The binding site on this tail assembly chaperone poses a mixed chemical problem: a largely helical surface where glutamates and an aspartate sit among alanines, prolines and a leucine. A binder has to cover the nonpolar patches while accommodating carboxylates, which are costly to take out of water.

Target sequence: MKLTVKRPETTVEFCLDGELFSRYEELTADLAEARKMALADGRLNGEPNTIARQIVGLAQEMRAETVTFTLRGMPRQEWAKLIAENPPREDHPVDRTFGANAEALMAEAIPACIVGVKKDGEPVEFTPATDWAELAAEMTDSQYDEFVLKTMSVNRGRQEVPFSQAAYKLTADSEQM

Starting antibody Fv: VH: QVQLQESGPGLVKPSETLSLTCTVSGFSISDYSLHWVRQAPGKGLEWLGVITYNGNTHYNTPFTSRLTISVDTSKNQFSLKLSSVTAADTAVYYCARLYYVLIRHWGQGTLVTVSS VL: EIVLTQSPDFQSVTPKEKVTITCRASQSVFIFLHWYQQKPDQSPKLLIKHTSVLESGIPSRFSGSGSGTDFTLTINSLEAEDAATYYCQQNGSKLWTFGQGTKLEIK

The two are predicted to dock like this:
């Protein structure tokens, strides 16, 4: 049996309408606060449910303005090369945590990982190497951070696979028999 | 060993069309975007435009009416055509390949002189 | 169009001196500002990417800094081989631009 690895993929949804996105963020923060107050107060209260319904309604409106990016993890050696080529800035806590210059690393890694863009299930023309920077410049920090997190996830995150070292040893011993 | 090599006539008459070819080796032309950059004698670099790996073109504003960048996949070549040339179009012309988001490979450049 | 304006246009310098070249963008380009070196009769070579990151094989005497609209290339302890013309370049939009260039000559 020949082992073939399919690199992990994830998606990022991106709303092209910044005003809708900003309102979504406000309502999400309001919901988190309302849930916190409801737990602390101990009373029955419908306010979190009211805010949640507003978020659902707004999300439906946002869907008409939203595209879906598919990101695929890089081969391990290519990822390691990008990390090595973008060393952390001196005395920079974020870069120390990343193990690299986070801004420069993501400037190369995000477009390298984009393999497709869709709107309403239909492909959208997008050439990552030439189109990404312009789009990124128009993002909120929250929108950009979603791409950063997902890019880190597909390249540094471990895909949970039902693999057991005990099961692997049994398979290896069988092949030697 | 990525290589790019510009070729074409070294002399073009005013009002005619300047036509150049970039022949590439060490990579598939359909996998990378190609940029054209020129440099008039004693002057700075001027970006002309790009053809992306999926065939889209973007041209610098002064050239939108005169410039055509195209690809011939059967010959592994990129082409540049600049119509209605004047002496101001005398320059060294470079083709250059995008790697990730940066130009990292340049041709040697070819001088084109526009003269009667 | 994003205009990149370099300063100075020309500088005559002595070996071992520190050299500073600036690049100002007409609009913010975030970190999408890069530096190229071009020696006489040669093609340009990428020196610094994304404001401050040295390209592989570039000597550590080169450094870059800046943010948004104001960027700086620094050569700490100039060497004779650094005599060249230096260009900033931005790719923060689909319409790429270069600065007008800064020529460095050895005294």
């Amino acid at each position: 049996m020949k082992l073939t690895v399919k690199r992990p993929e994830t998606t990022v949804e991106f709303c092209l309408d910044g005003e809708l996105f900003s309102r979504y963020e406000e309502l999400t923060a309001d919901l988190a606060e309302a849930r916190k107050m409801a737990l602390a107060d101990g009373r029955l209260n419908g306010e979190p449910n009211t805010i949640a319904r507003q978020i659902v309604g707004l999300a439906q409106e946002m869907r008409a303005e939203t595209v879906t990016f598919t990101l695929r993890g890089m081969p391990r050696q290519e990822w390691a090369k990008l990390i090595a080529e973008n060393p952390p800035r001196e005395d920079h806590p974020v870069d120390r945590t990343f193990g690299a210059n986070a801004e420069a690393l993501m400037a190369e890694a995000i477009p390298a990982c984009i393999v497709g863009v869709k709107k309403d299930g239909e492909p959208v023309e997008f050439t990552p190497a030439t189109d990404w920077a312009e789009l990124a410049a128009e993002m909120t920090d929250s929108q950009y951070d979603e791409f950063v997190l997902k890019t880190m996830s597909v390249n540094r995150g471990r895909q949970e696979v039902p693999f057991s070292q005990a099961a692997y040893k049994l398979t290896a011993d069988s092949e030697q028999m | 060993q990525v290589q790019l090599q510009e070729s074409g006539p070294g002399l073009v008459k005013p009002s005619e069309t300047l036509s150049l070819t970039c022949t590439v080796s060490g990579f598939s032309i359909s996998d990378y975007s190609l940029h054209w950059v020129r440099q008039a004698p004693g002057k700075g670099l001027e970006w002309l435009g790009v053809i992306t790996y999926n065939g889209n073109t973007h041209y610098n504003t002064p050239f939108t009416s005169r410039l055509t960048i195209s690809v011939d996949t059967s010959k592994n070549q990129f082409s540049l055509k600049l119509s209605s040339v004047t002496a101001a179009d005398t320059a060294v012309y470079y083709c250059a390949r995008l790697y990730y988001v940066l130009i990292r490979h340049w041709g040697q450049g070819t001088l084109v002189t526009v003269s009667s | 169009e994003i205009v990149l304006t370099q300063s100075p246009d020309f500088q005559s310098v002595t070996p071992k001196e520190k050299v500073t070249i600036t690049c100002r963008a007409s609009q913010s380009v975030f970190i999408f500002l890069h530096w190229y070196q071009q020696k006489p009769d040669q093609s340009p070579k990428l020196l610094i990417k994304h404001t401050s990151v040295l390209e592989s094989g570039i000597p550590s005497r080169f450094s870059g800094s800046g943010s948004g609209t104001d960027f700086t290339l620094t050569i700490n302890s100039l060497e004779a081989e650094d005599a060249a013309t230096y260009y900033c370049q931005q790719n923060g939009s689909k319409l790429w631009t270069f600065g007008q260039g800064t020529k460095l000559e050895i005294k």

All structures and binding effects here come from computational prediction, with nothing measured at the bench. HC and LC mark the binder's heavy and light chains, each numbered sequentially rather than by an antibody scheme.

Trial 1 is HC Leu98→Phe in CDR-H3, where the leucine rests against target Ala129. This variant is predicted to bind far less tightly than the running best, here the starting design. It has no reliable bound arrangement, so new contacts cannot be read, but the rigid ring may be too bulky for the space.

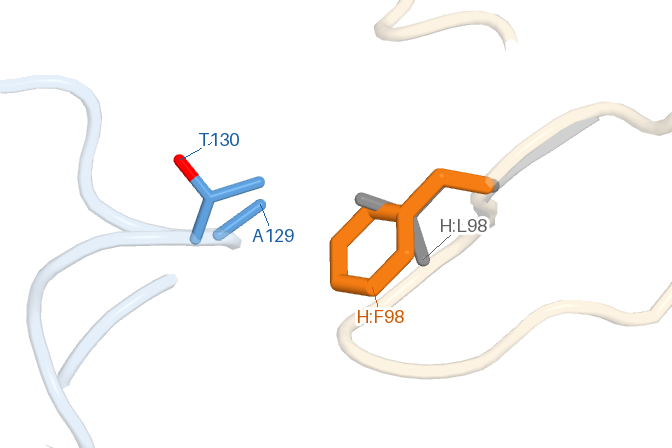
HC Leu98→Phe overlaid on the earlier pose, with the old side chain gray, the new one orange, and target Ala129 and Thr130 blue. Dashes in these pictures mark polar contacts in a single prediction; some don't hold up in repeat predictions, and the text doesn't count them.

Trial 2, HC Asn54→Arg, changes a CDR-H2 residue that hydrogen-bonds to target Thr127. The computed outcome is strongly negative for binding. The Fv can no longer be placed with confidence, perhaps because a long, charged side chain is hard to accommodate here.

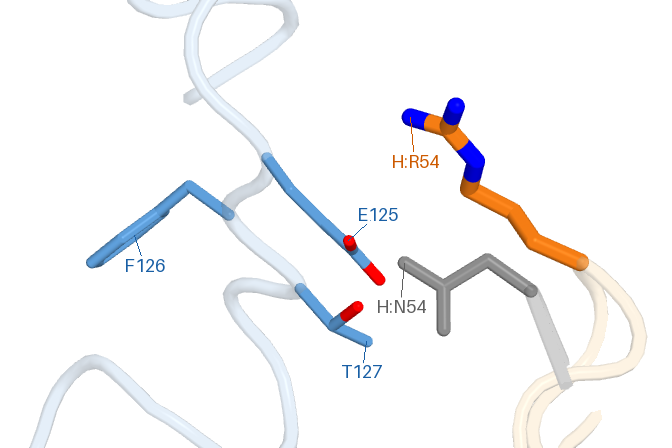
HC Asn54→Arg beside target Glu125, Phe126 and Thr127.

Trial 3 is HC Tyr100→His in CDR-H3, where the tyrosine lies against target Met74, Leu82 and Ala112. The modelled interface is plausibly less stable, and its geometry is uncertain. Histidine, smaller and mostly neutral, may give up packing without offering anything in return.

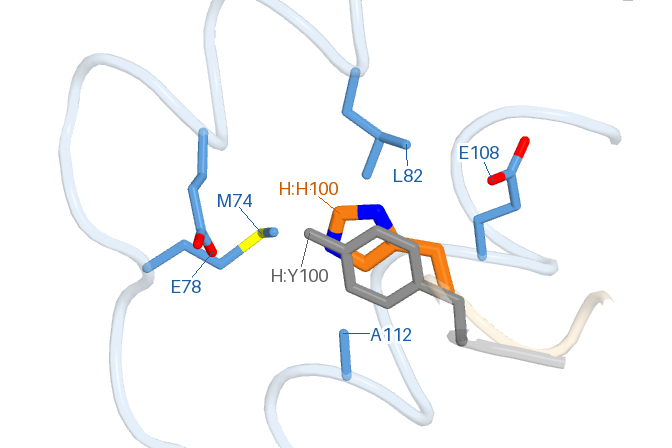
HC Tyr100→His among target Met74, Glu78, Leu82, Glu108 and Ala112.

Trial 4, HC Val101→Phe, replaces the next residue, which contacts target Pro111 and Ala129. The variant is expected to bind much less tightly than the running best. No dependable complex emerges, and crowding of a valine-sized space is a reasonable guess.

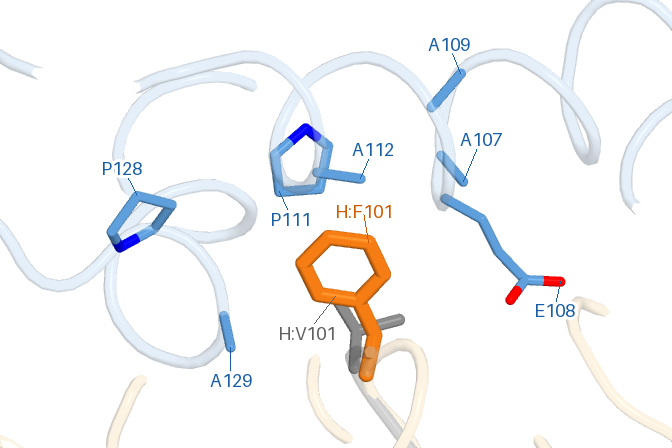
HC Val101→Phe overlaid on the earlier pose near target Pro111 and Ala129.

Trial 5 is LC His50→Ala in CDR-L2, where the ring covers target Ala104, Ala107 and Glu108. Against the running best, the computed effect on binding is sharply negative. The docking becomes uncertain, probably because a methyl group cannot span that stretch of helix.

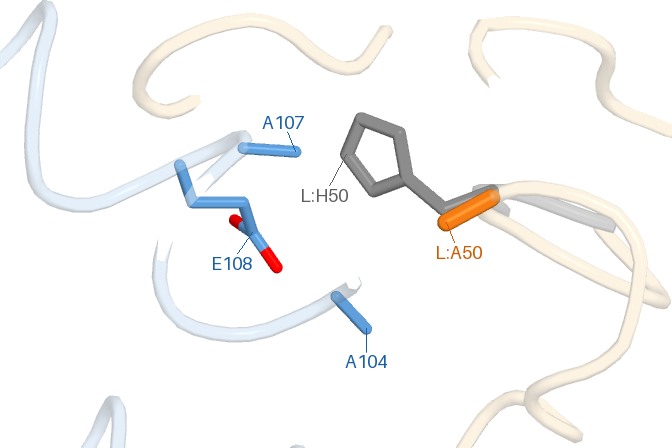
LC His50→Ala facing target Ala104, Ala107 and Glu108.

Trial 6, LC Phe32→Leu, alters a CDR-L1 contact with target Ala133. The predicted interface is more stable, and the mutation is carried forward. Leucine touches the same alanine, so the contacts do not explain the gain, though a smaller, more flexible side chain may settle more easily.

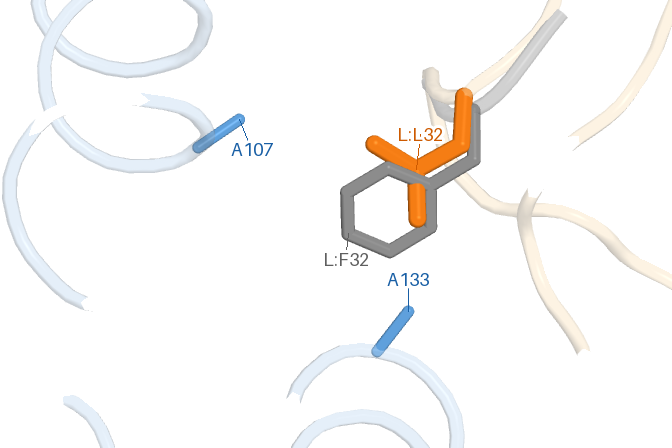
LC Phe32→Leu with target Ala107 and Ala133.

Trial 7 is LC Val53→Ile in CDR-L2. In the running best, this valine only grazes target Glu85, Asn86, Pro87, Asn101 and Ala104. Predicted binding is far weaker. There is no trustworthy pose, and such light contacts hardly explain why one extra carbon costs so much.

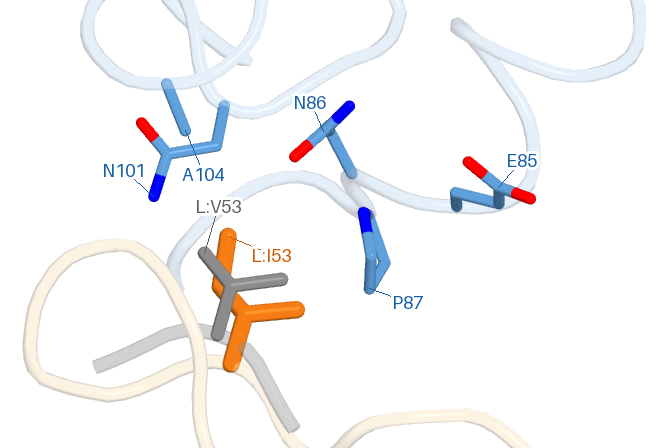
LC Val53→Ile near target Glu85, Asn86, Pro87, Asn101 and Ala104.

Trial 8 makes LC Val53→His at the same lightly touching position. The computed outcome is heavily negative for binding, with the placement again unresolved. Both replacements are larger than valine, which suggests limited room.

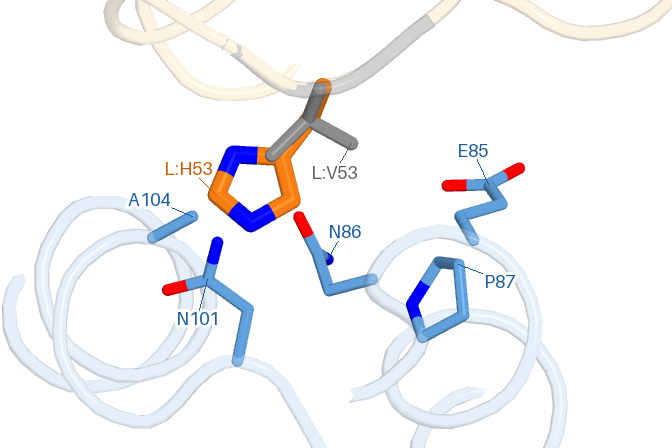
LC Val53→His overlaid on the earlier pose near target Asn86, Pro87 and Ala104.

Trial 9, HC His58→Lys, changes a CDR-H2 residue that just brushes target Thr130 and Asp131. The modelled interface is about as stable as before, so the mutation is not kept. Lysine forms a salt bridge with target Asp131 and LC Trp96 meets target Thr130, but HC Asn56 loses its hydrogen bond to target Glu125. These changes may cancel.

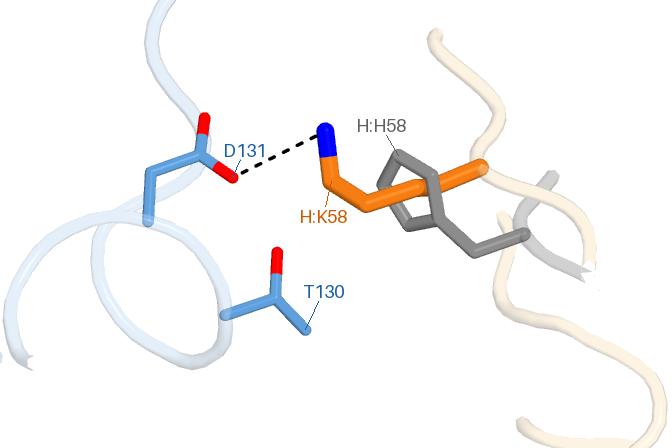
HC His58→Lys beside target Thr130 and Asp131.

Trial 10 is LC Ile31→Thr in CDR-L1, where isoleucine leans on target Glu103. The variant is predicted to bind far less tightly than the running best and has no well-defined binding mode. The smaller, more polar threonine may be a poor cover for the glutamate's hydrocarbon stem.

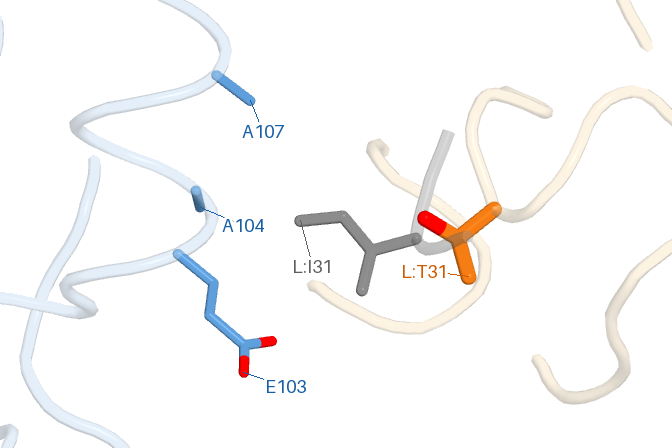
LC Ile31→Thr with target Glu103, Ala104 and Ala107.

Trial 11, HC Asn54→Leu, revisits the hydrogen bond to target Thr127. The computed outcome is flat for binding, and asparagine stays. Leucine makes no persistent target contact, so the bond looks dispensable. The earlier loss with arginine therefore probably reflects its own size or charge.

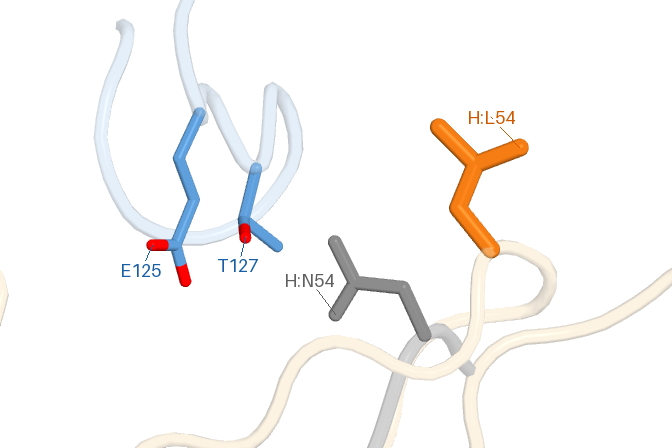
HC Asn54→Leu beside target Glu125 and Thr127.

Trial 12 is LC Gly92→Leu in CDR-L3, where glycine scarcely reaches target Ala133 and Glu134. The interface is predicted to be more stable, making this the running best. Leucine sits against target Ala133, and its backbone hydrogen-bonds to that of target Glu134.

Nearby, LC Phe30 gains contact with target Ala137, and LC Lys94 shifts its packing from target Asp131 to Thr130. Target Glu134 loses its packing with LC Ser93 and a backbone hydrogen bond with LC Lys94. Better coverage of the target's alanines plausibly outweighs those losses.

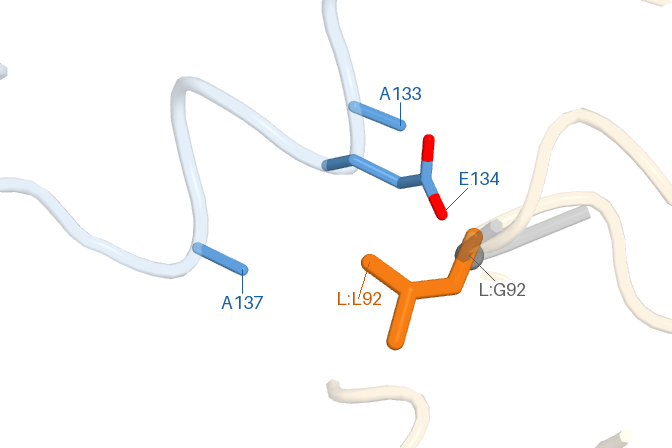
LC Gly92→Leu with target Ala133, Glu134 and Ala137.

Trial 13 is HC Tyr100→Gln. The tyrosine still contacts target Met74, Leu82 and Ala112, and now also hydrogen-bonds to target Glu78. Expected binding is much weaker than for the running best. No convincing pose remains, perhaps because a neutral amide supplies neither the ring's surface nor a compensating charge.

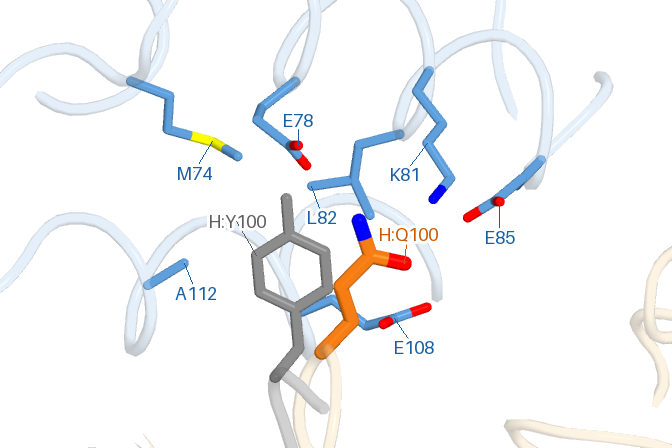
HC Tyr100→Gln overlaid on the earlier pose near target Met74, Glu78, Leu82 and Ala112.

Trial 14, HC Tyr100→Arg, replaces the same tyrosine with its packing and hydrogen bond. The computed outcome is positive for binding, and the mutation is kept. Arginine lies along target Leu82 and Glu108 and forms salt bridges with target Glu85 and Glu108. LC Lys94 regains its backbone hydrogen bond to target Glu134, while HC Tyr99 loses a hydrogen bond to target Glu78. The likely advantage over histidine and glutamine is a long stem that preserves some packing while delivering positive charge to the carboxylates.

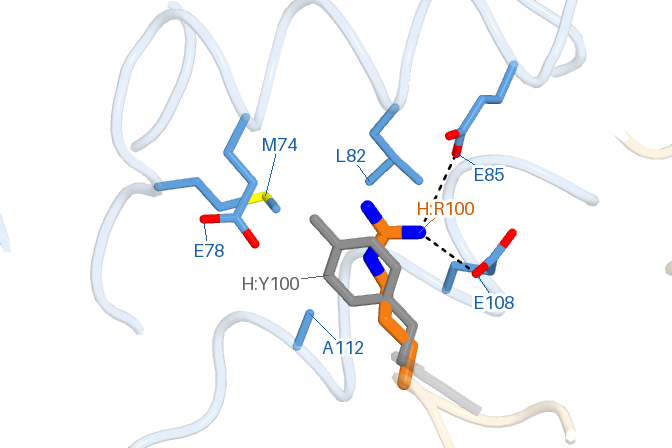
HC Tyr100→Arg among target Glu78, Leu82, Glu85 and Glu108.

Trial 15 is LC His50→Leu, at the contact with target Ala104, Ala107 and Glu108. The modelled interface is plausibly less stable, so histidine stays. Leucine touches the same residues, leaving the drop unexplained by contacts alone. Histidine's flat shape or polarity may suit a spot beside a glutamate.

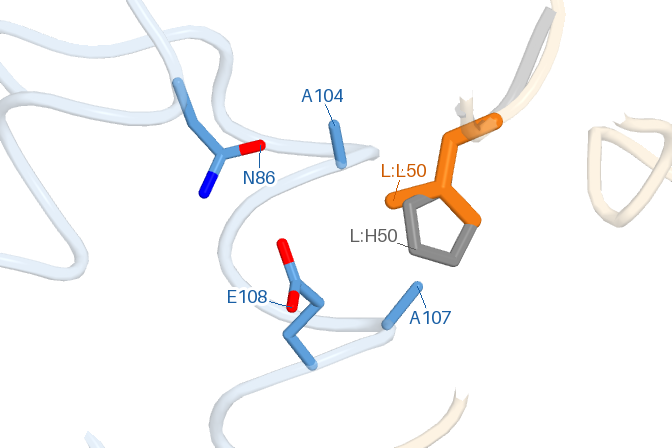
LC His50→Leu with target Asn86, Ala104, Ala107 and Glu108.

The best design overall combines LC Phe32→Leu, LC Gly92→Leu and HC Tyr100→Arg. It has a confidently modelled interface and is predicted to bind far better than the start.

Final sequence: VH: QVQLQESGPGLVKPSETLSLTCTVSGFSISDYSLHWVRQAPGKGLEWLGVITYNGNTHYNTPFTSRLTISVDTSKNQFSLKLSSVTAADTAVYYCARLYRVLIRHWGQGTLVTVSS VL: EIVLTQSPDFQSVTPKEKVTITCRASQSVFILLHWYQQKPDQSPKLLIKHTSVLESGIPSRFSGSGSGTDFTLTINSLEAEDAATYYCQQNLSKLWTFGQGTKLEIK

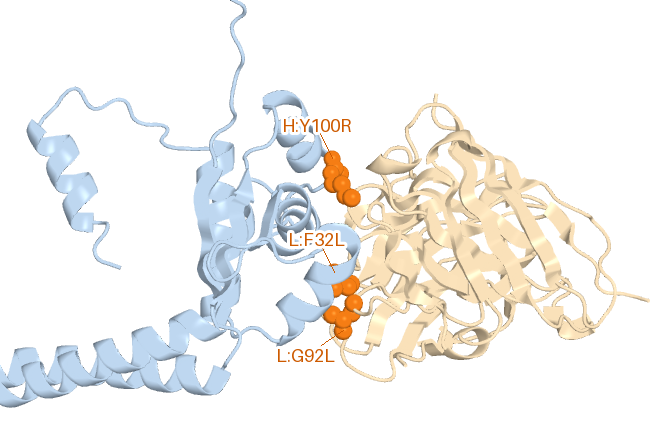
The final complex, with the target pale blue, the binder pale orange and side chains that differ from the start as orange spheres.

For this target, the predictions favor positive charge where it can reach the acidic cluster. HC Arg100 pairs with target Glu85 and Glu108, and HC Arg104 and LC Lys49 also pair with the latter. Along the helices, they favor moderately sized aliphatic residues at HC Val101, LC Ile31, LC Leu32 and LC Leu92, although LC Leu32 makes no steady target contact in the final model. Histidine is preferred at LC position 50. LC Lys94 pairs with target Asp131, and CDR-H2 meets target Glu125 and Thr127, with HC position 54 accepting asparagine or leucine.

The predictions argue against phenylalanine at HC positions 98 and 101, enlarging LC Val53, shrinking LC Ile31 or LC His50, and histidine or glutamine at HC position 100. Charge also needs careful placement, even on an acidic surface: lysine at HC position 58 brings no computed gain, and arginine at HC position 54 brings a large predicted loss.